Client: The target is tropinone reductase from Colocasia esculenta: MGSIMFISSVASLVALHNMIAYAASKGALNQVTRNLACEWAKDGIRTNCVAPWIIRTSFVEAALQNEEILEEIHSRTPLRRVGETHEVSSLVAYLCMPAASYMMGQVISVDGGMTVNGFYPTHD

My starting design is a 78-residue minibinder: SDSDDEVEKVLELVQEKSKEFSPKLSAVFKVKIDEDGEVSAEILEIEIGKHKIIIISDDSSSPEILLETLKDIAKKLK

Modelled complex:
């Protein structure tokens, strides 16, 4: 009995500037998730994937001090903020535990609405 | 390199947090390194009795998410 989680990226779901190789590698994780969920279900193994947008980590904190970058992120994100680590980790933990026992092969974005934001006005 | 320093920090945090958690929970953090000496994967393995959890990231920006996930899973055991 077990659970496997991959951490992908919204770069695998939408086009982001200058990220072709990264997006392809994260897209591969999305497909591996589906394949393992089916192939290893008989062994009691669930496989799922989360795809974060911008999450406040020490790695990205310097870039977030740039007001132009931060404004660009906010303008494309319906929640108008970056995510926090616990906002990703809580979903990962849920998917790994028995409460999620019927969830298999999912790729779930954690993105403040970014990937479903088509051509929506940023000012009302 | 900077990626080696990040890996070392995650390993230290996992060891520290494992001491804070229930004796029934164990966690192992693994790092895969490619032929060029670069981090190609970060893997958090958690065992709770017979239940095994494996969380895999190929993004060095994920150590904090992996640590928070371990803390969240430990809370669910209480």
């Amino acid at each position: 009995m077990g659970s496997i989680m991959f951490i992908s990226s919204v770069a695998s779901l939408v086009a982001l500037h200058n990220m072709i190789a990264y997006a392809a590698s994260k897209g591969a994780l999305n497909q591996v998730t589906r394949n393992l969920a089916c192939e290893w279900a008989k062994d009691g193994i669930r496989t799922n994937c989360v795809a974060p947008w911008i999450i406040r980590t020490s790695f990205v904190e310097a870039a977030l001090q740039n007001e132009e970058i931060l404004e660009e992120i906010h303008s494309r994100t319906p929640l108008r903020r970056v995510g926090e680590t616990h906002e990703v980790s809580s979903l990962v933990a849920y998917l790994c535990m028995p409460a999620a026992s019927y969830m298999m092969g999912q790729v779930i974005s954690v993105d403040g609405g970014m990937t479903v934001n088509g051509f929506y006005p940023t000012h009302d | 390199s900077d990626s080696d320093d990040e890996v070392e920090k995650v390993l230290e945090l996992v060891q520290e947090k494992s001491k804070e958690f229930s004796p029934k929970l164990s966690a192992v953090f693994k790092v895969k390194i490619d032929e060029d000496g670069e981090v190609s994967a970060e893997i958090l393995e958690i065992e709770i009795g017979k239940h095994k959890i494996i969380i895999i990231s190929d993004d060095s920006s994920s150590p904090e998410i992996l640590l928070e996930t371990l803390k969240d899973i430990a809370k669910k055991l209480k």

Where does it sit?

Consultant: The structures and binding outcomes here are all computed predictions, with nothing measured in a lab. The binder's third strand pairs with a target strand, its K52, I54 and I56 making backbone hydrogen bonds to target M1, S3, M5 and I7. The following loop reaches target Y22, K26 and F59. The binder's second helix starts near target T57 and S58, then lies along the target from T85 to M97.

Client: Call the best design so far the incumbent, with each variant built on it. Would I65Q/L66I likely compromise the binder's hold?

Consultant: Yes, the predicted hold is far worse. In the second helix, binder I65 rests against target T85 and V88, while binder L66 only grazes target I7. The variant has no reliable pose. Polar glutamine may suit the V88 surface poorly, though the two changes cannot be separated.

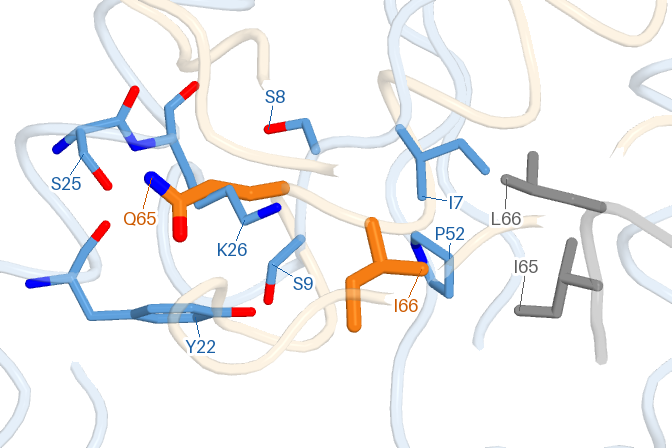
I65Q/L66I is overlaid on the earlier pose, with old side chains gray, new ones orange, and target residues including I7, Y22 and K26 blue. In every panel, a dashed line is a polar contact in that particular model; only those that persist from model to model count as bonds in the text.

Client: What does K50M/S57F do to binding?

Consultant: It sharply weakens predicted binding. Binder K50, in a loop, hardly reaches target M1, whereas binder S57 sits against target I7 at the end of the pairing strand. The variant cannot be placed with confidence, but phenylalanine plausibly crowds a space that fits serine.

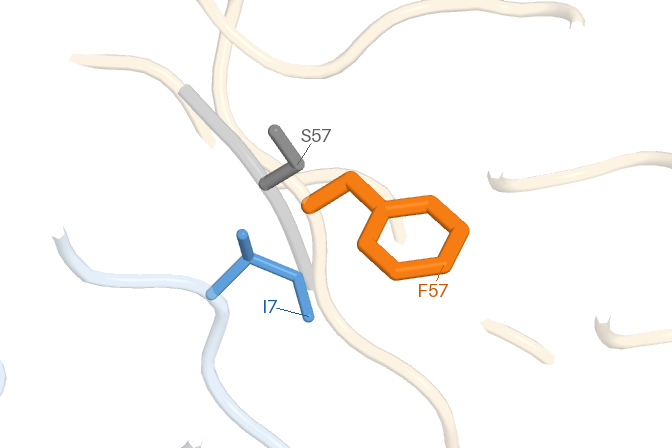
S57F is shown beside target I7.

Client: Suppose someone swaps in I55D/I65Y. Is that an upgrade?

Consultant: No, a large predicted downgrade, with no dependable pose. Binder I55 points from the strand into a hydrophobic patch of target M5, I7, V92 and C96. Burying aspartate's charge there should be costly, and tyrosine at binder position 65 may add crowding.

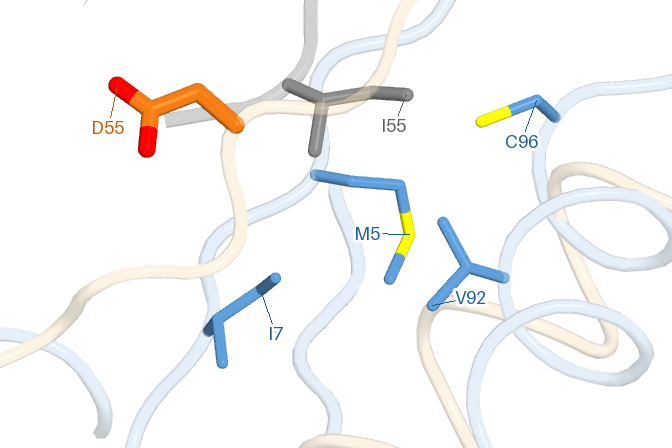
I55D is laid onto the earlier pose among target M5, I7, V92 and C96.

Client: Rate F29L/I56Y: helps, hurts, or neutral?

Consultant: It helps predicted binding and becomes the incumbent. Binder Y56 keeps the backbone bonds to target M5 and I7 and the packing against target F6, and also reaches target L29. That extra coverage by the ring probably outweighs binder H51 losing target G2 and C96. Binder position 29, in the first strand, has no steady target contact either way, though it could act through the fold.

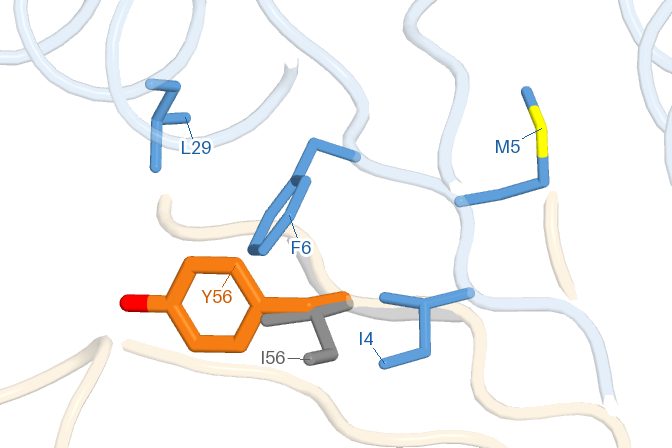
I56Y appears with target I4, M5, F6 and L29.

Client: Would I55S/I73A likely compromise the hold?

Consultant: Yes, likely severely, and no trustworthy pose is predicted. Binder I55 fills the hydrophobic patch, and binder I73 covers target A93 and M97 from the helix. Shrinking both probably leaves too little nonpolar surface against the target.

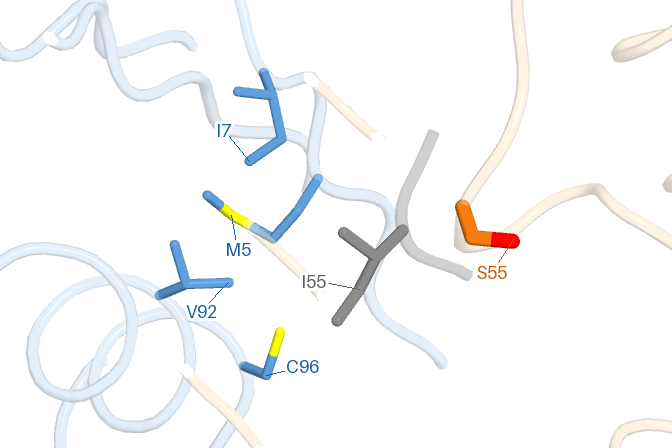
I55S is superimposed on the earlier pose with target M5, I7, V92 and C96.

Client: What does S62P/I73L do to binding?

Consultant: It greatly weakens modelled binding, leaving the placement uncertain. Binder S62, in the loop before the second helix, only brushes target I7. Leucine keeps binder position 73 hydrophobic, so I suspect that proline restricts the loop's shape, although this variant doesn't isolate it.

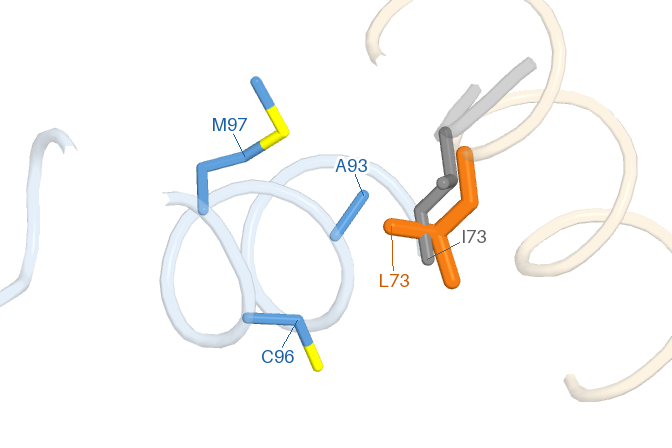
I73L is drawn with target A93, C96 and M97.

Client: Suppose we try D72E/I73L. An upgrade?

Consultant: No, more of a wash in the predictions, so the incumbent stays. Like D72, binder E72 hydrogen-bonds to target S89, but it trades a bond to the target S90 backbone for packing against S90 and A93. Binder L73 still covers target A93 and M97. Leucine looks tolerable, which points further toward proline as the previous variant's problem.

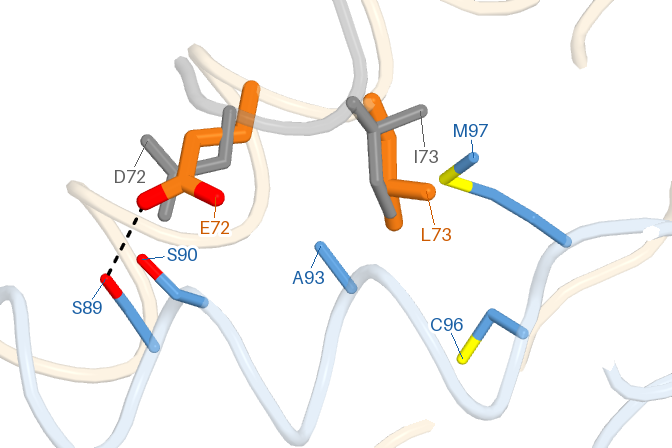
D72E/I73L is shown with target S89, S90, A93 and M97.

Client: How do you rate K50M/I53M?

Consultant: It hurts predicted binding. Binder position 50 remains marginal to target M1. On the strand, binder M53 keeps isoleucine's contact with target C96 and adds target M97, so the contacts don't explain the loss. Flexible methionine may support the strand less well than beta-branched isoleucine.

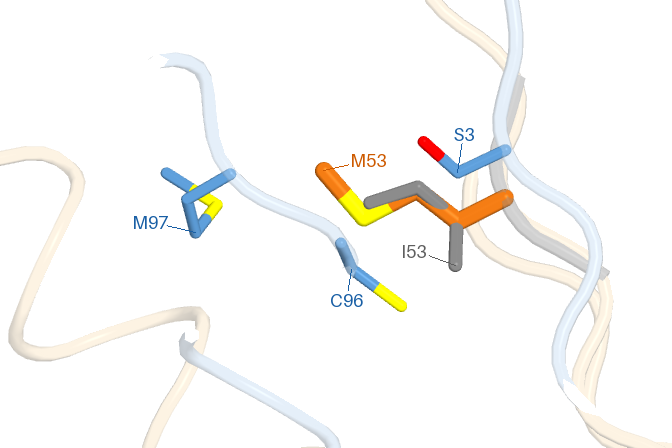
I53M appears beside target S3, C96 and M97.

Client: Would S57A/E64W likely compromise the hold?

Consultant: Yes, it is expected to loosen. Binder A57 still meets target I7. Early in the helix, binder W64 stays against target T57 and S58 but lacks glutamate's bond to the S58 backbone. The salt bridge from binder D58 to target K26 also disappears, as does binder I65's contact with target T85. The bulky ring may be unsettling its surroundings.

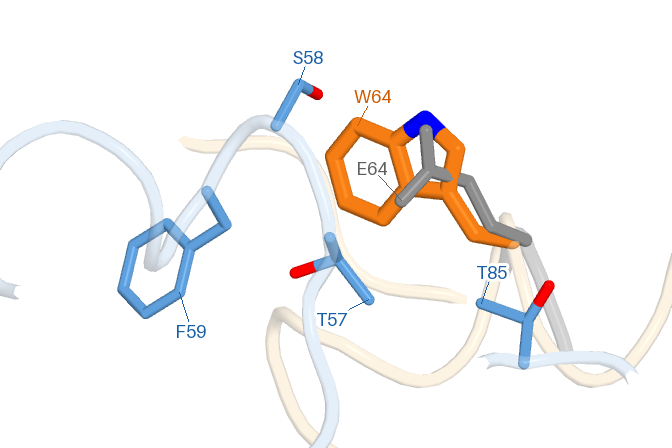
E64W is drawn with target T57, S58, F59 and T85.

Client: What does H51T/I53T do to binding?

Consultant: It weakens predicted binding, and no clear pose emerges. In the incumbent's strand, H51 touches target M1 and I53 touches target C96. Threonine generally suits strands, but it may be too small or polar to replace that packing.

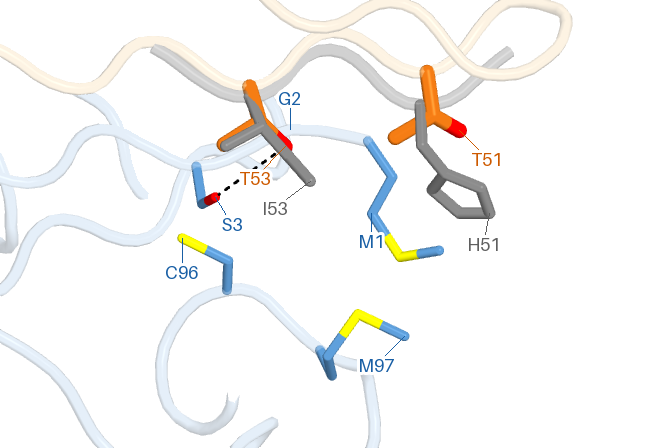
H51T/I53T is shown near target M1, S3, C96 and M97.

Client: Suppose someone swaps in H51R/D58N. Is that an upgrade?

Consultant: Yes, a predicted upgrade, and both changes join the incumbent. Binder R51 lies against target P98, where histidine meets target M1. In the loop, binder N58 replaces the salt bridge to target K26 with a hydrogen bond, bonds to the target S25 backbone, and nestles against target K26 and L29. Unlike aspartate, asparagine can donate hydrogen bonds, which may explain the fit, though either change could supply the gain.

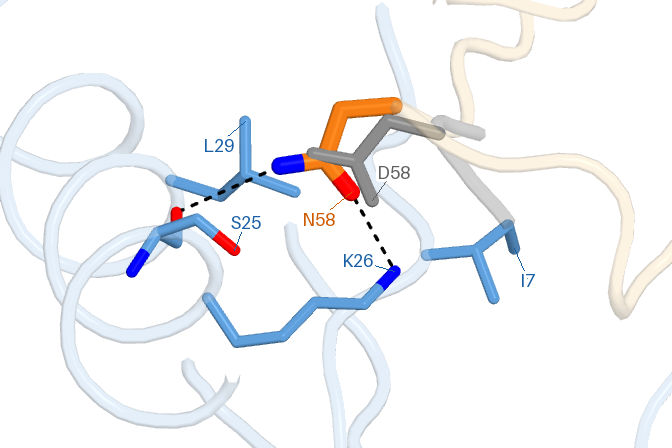
D58N appears with target I7, S25, K26 and L29.

Client: Rate S60I/E64D: helps, hurts, or neutral?

Consultant: It hurts predicted binding badly. The local contacts don't show why: binder I60 meets target F59 more fully than serine does, and binder D64 retains both bonds to target S58. However, binder N58 loses target S25 and L29, and binder I65 loses target T85, so the loop may be rearranging unfavorably.

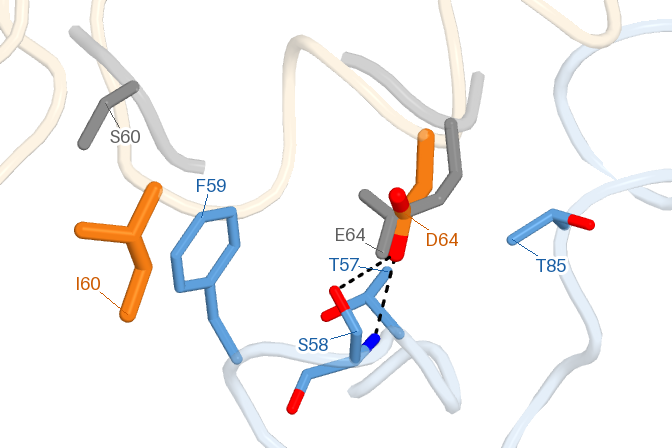
S60I/E64D is drawn with target T57, S58, F59 and T85.

Client: Would I55T/E68D likely compromise the hold?

Consultant: Yes, the prediction is far worse, without a credible pose. Threonine keeps beta branching at binder position 55 but brings a hydroxyl to the hydrophobic patch. Binder E68 lies against target H86 and S89, and aspartate is shorter and less comfortable in a helix. Either could contribute.

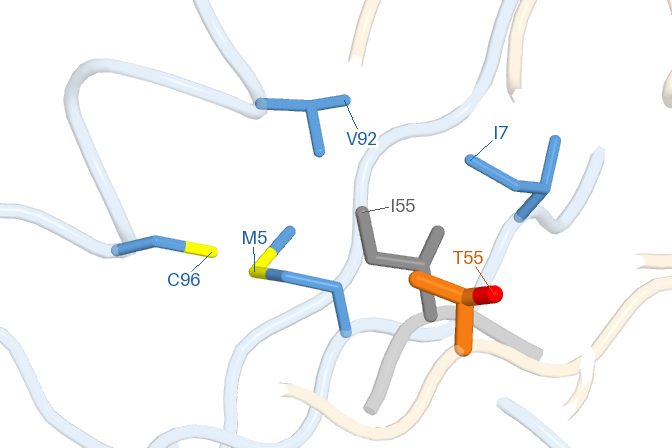
I55T is shown among target M5, I7, V92 and C96.

Client: What does I55L/Y56H do to binding?

Consultant: It weakens computed binding drastically, and the pose is unresolved. Leucine branches farther from the backbone than isoleucine and may fit poorly among target M5, I7, V92 and C96. Histidine offers target F6 and L29 a smaller, more polar ring. Their effects can't be told apart.

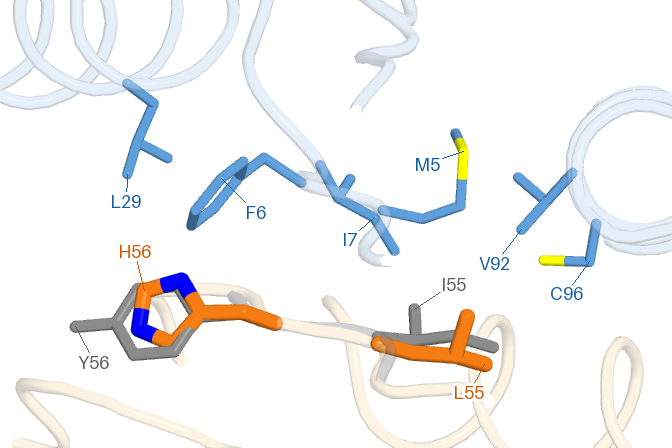
I55L/Y56H appears with target M5, F6, I7, L29, V92 and C96.

Client: Suppose we put in S61F/K76I. An upgrade?

Consultant: No, predicted binding is about level, and neither change is kept. Binder S61 skims target Y22, T57 and F59, and phenylalanine finds no steady partner there. Binder I76 covers target A93 and M97 just as lysine does, suggesting that lysine's carbon chain is enough. Binder E68 loses its contacts without an evident net cost.

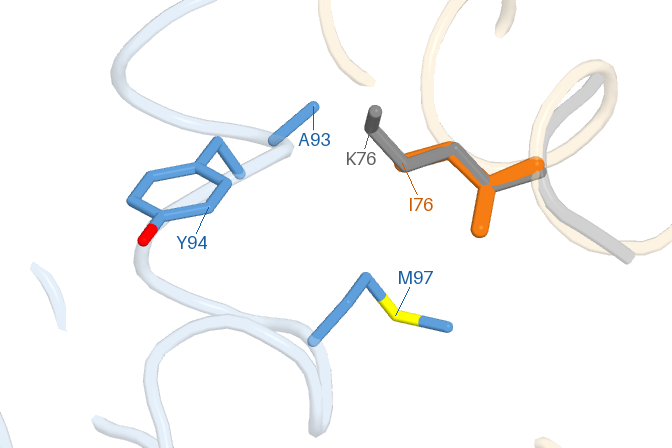
K76I is drawn beside target A93, Y94 and M97.

Client: What is your rating for S62E/E68P?

Consultant: It hurts heavily in the predictions, with no settled pose. Binder S62 has little contact with target I7 to lose. Proline at binder position 68, opposite target H86 and S89, removes a backbone hydrogen-bond donor and could distort the helix. The new loop charge may also matter.

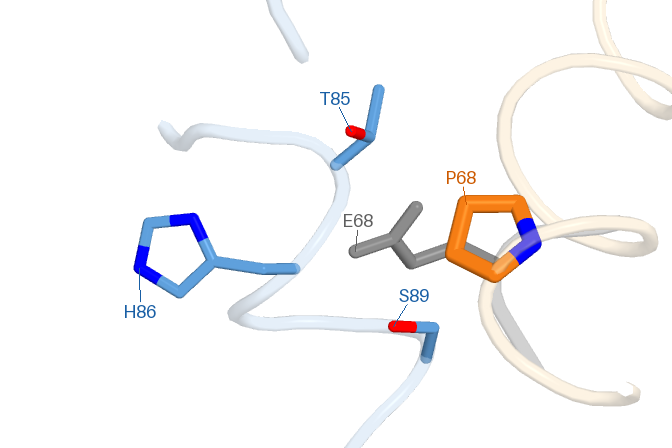
E68P is shown with target T85, H86 and S89.

Client: Would D59T/E68K likely compromise the hold?

Consultant: Yes, the modelled hold weakens and the binder shifts. The incumbent's D59 hydrogen-bonds to target Y22 and forms a salt bridge with target K26, while threonine merely grazes target Y22 and S25. Binder K68 has no stable contact. Losing the loop's carboxylate is a plausible cause, though the charge reversal in the helix may contribute.

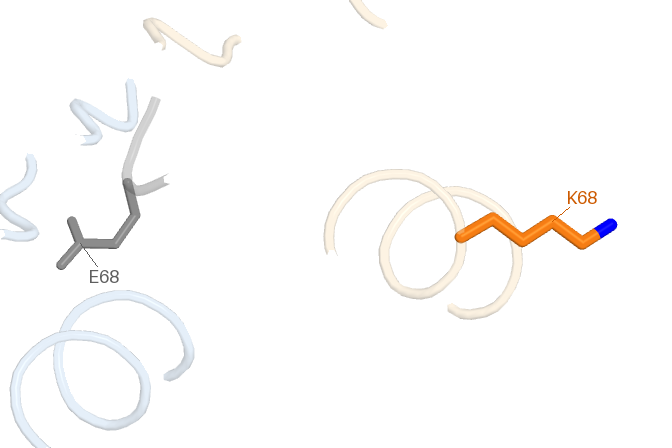
E68K is shown with the old binder laid onto the new pose and no target residue near enough to draw.

Client: What does E42L/I55V do to binding?

Consultant: It greatly strengthens predicted binding, making this the incumbent. Binder V55 keeps target M5, I7 and V92 but gives up C96. Valine is nonpolar and beta-branched like isoleucine, and one carbon fewer may let the strand settle better. Binder position 42, in the second strand, has no steady target contact before or after, while binder E6 newly meets target S58. The contacts don't explain so large a gain, and neither change can take sole credit.

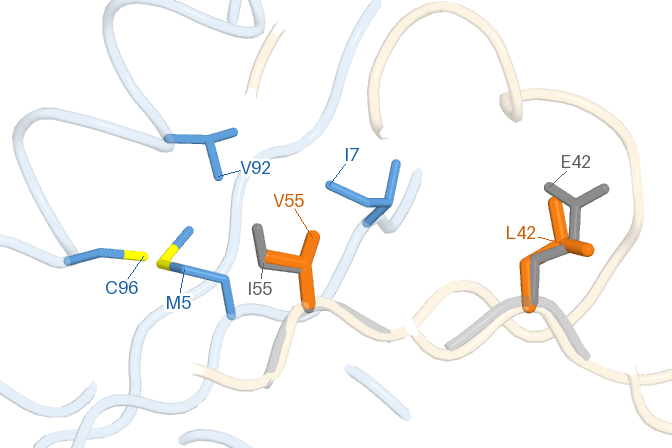
E42L/I55V appears with target M5, I7, V92 and C96.

Client: Suppose someone swaps in N58W/T69Y. Is that an upgrade?

Consultant: No, a steep predicted downgrade. Binder W58 touches target S25 and L29 but lacks asparagine's hydrogen bonds to target S25 and K26. In the helix, binder Y69 keeps target V92 and adds A93. Meanwhile binder Y56 loses target L29, and binder D72 loses its bond to the target S90 backbone. The two large rings may be displacing their neighbors.

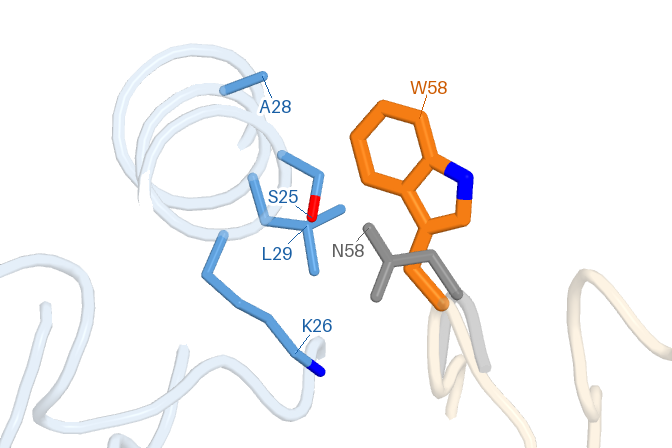
N58W is drawn with target S25, K26, A28 and L29.

Client: Which design comes out best overall?

Consultant: The one carrying F29L/E42L/H51R/I55V/I56Y/D58N. It has a confidently modelled interface and is predicted to bind far better than the start.

Its sequence is: SDSDDEVEKVLELVQEKSKEFSPKLSAVLKVKIDEDGEVSALILEIEIGKRKIIVYSNDSSSPEILLETLKDIAKKLK

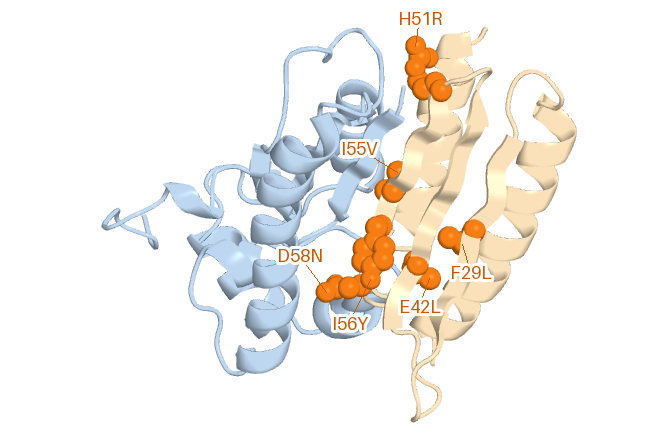
The final complex shows the target in pale blue and the binder in pale orange, with side chains that differ from the start as orange spheres.

Client: So what does this target want from a binder?

Consultant: The predictions favor a strand paired to the target's backbone through binder positions 52, 54 and 56. Along it they prefer nonpolar, beta-branched side chains at 53 and 55, with valine at 55 facing target M5, I7 and V92. They also favor tyrosine at 56 spanning target F6 and L29, a small residue at 57, and possibly arginine at 51 against target P98.

In the binder's loop, they favor N58 bonding to target S25 and K26, with D59 pairing with that lysine. In its helix, they favor E64 and D72 hydrogen-bonding to target S58 and S89 respectively, and aliphatic surface at 65, 69, 73 and 76 against target V88, V92, A93 and M97.

Because the changes come in pairs, each preference is an inference. With that limit, the predictions argue against polar residues at binder position 55, proline at 62 or 68, and bulky rings at 57, 58, 64, 65 or 69, especially where added packing costs existing hydrogen bonds.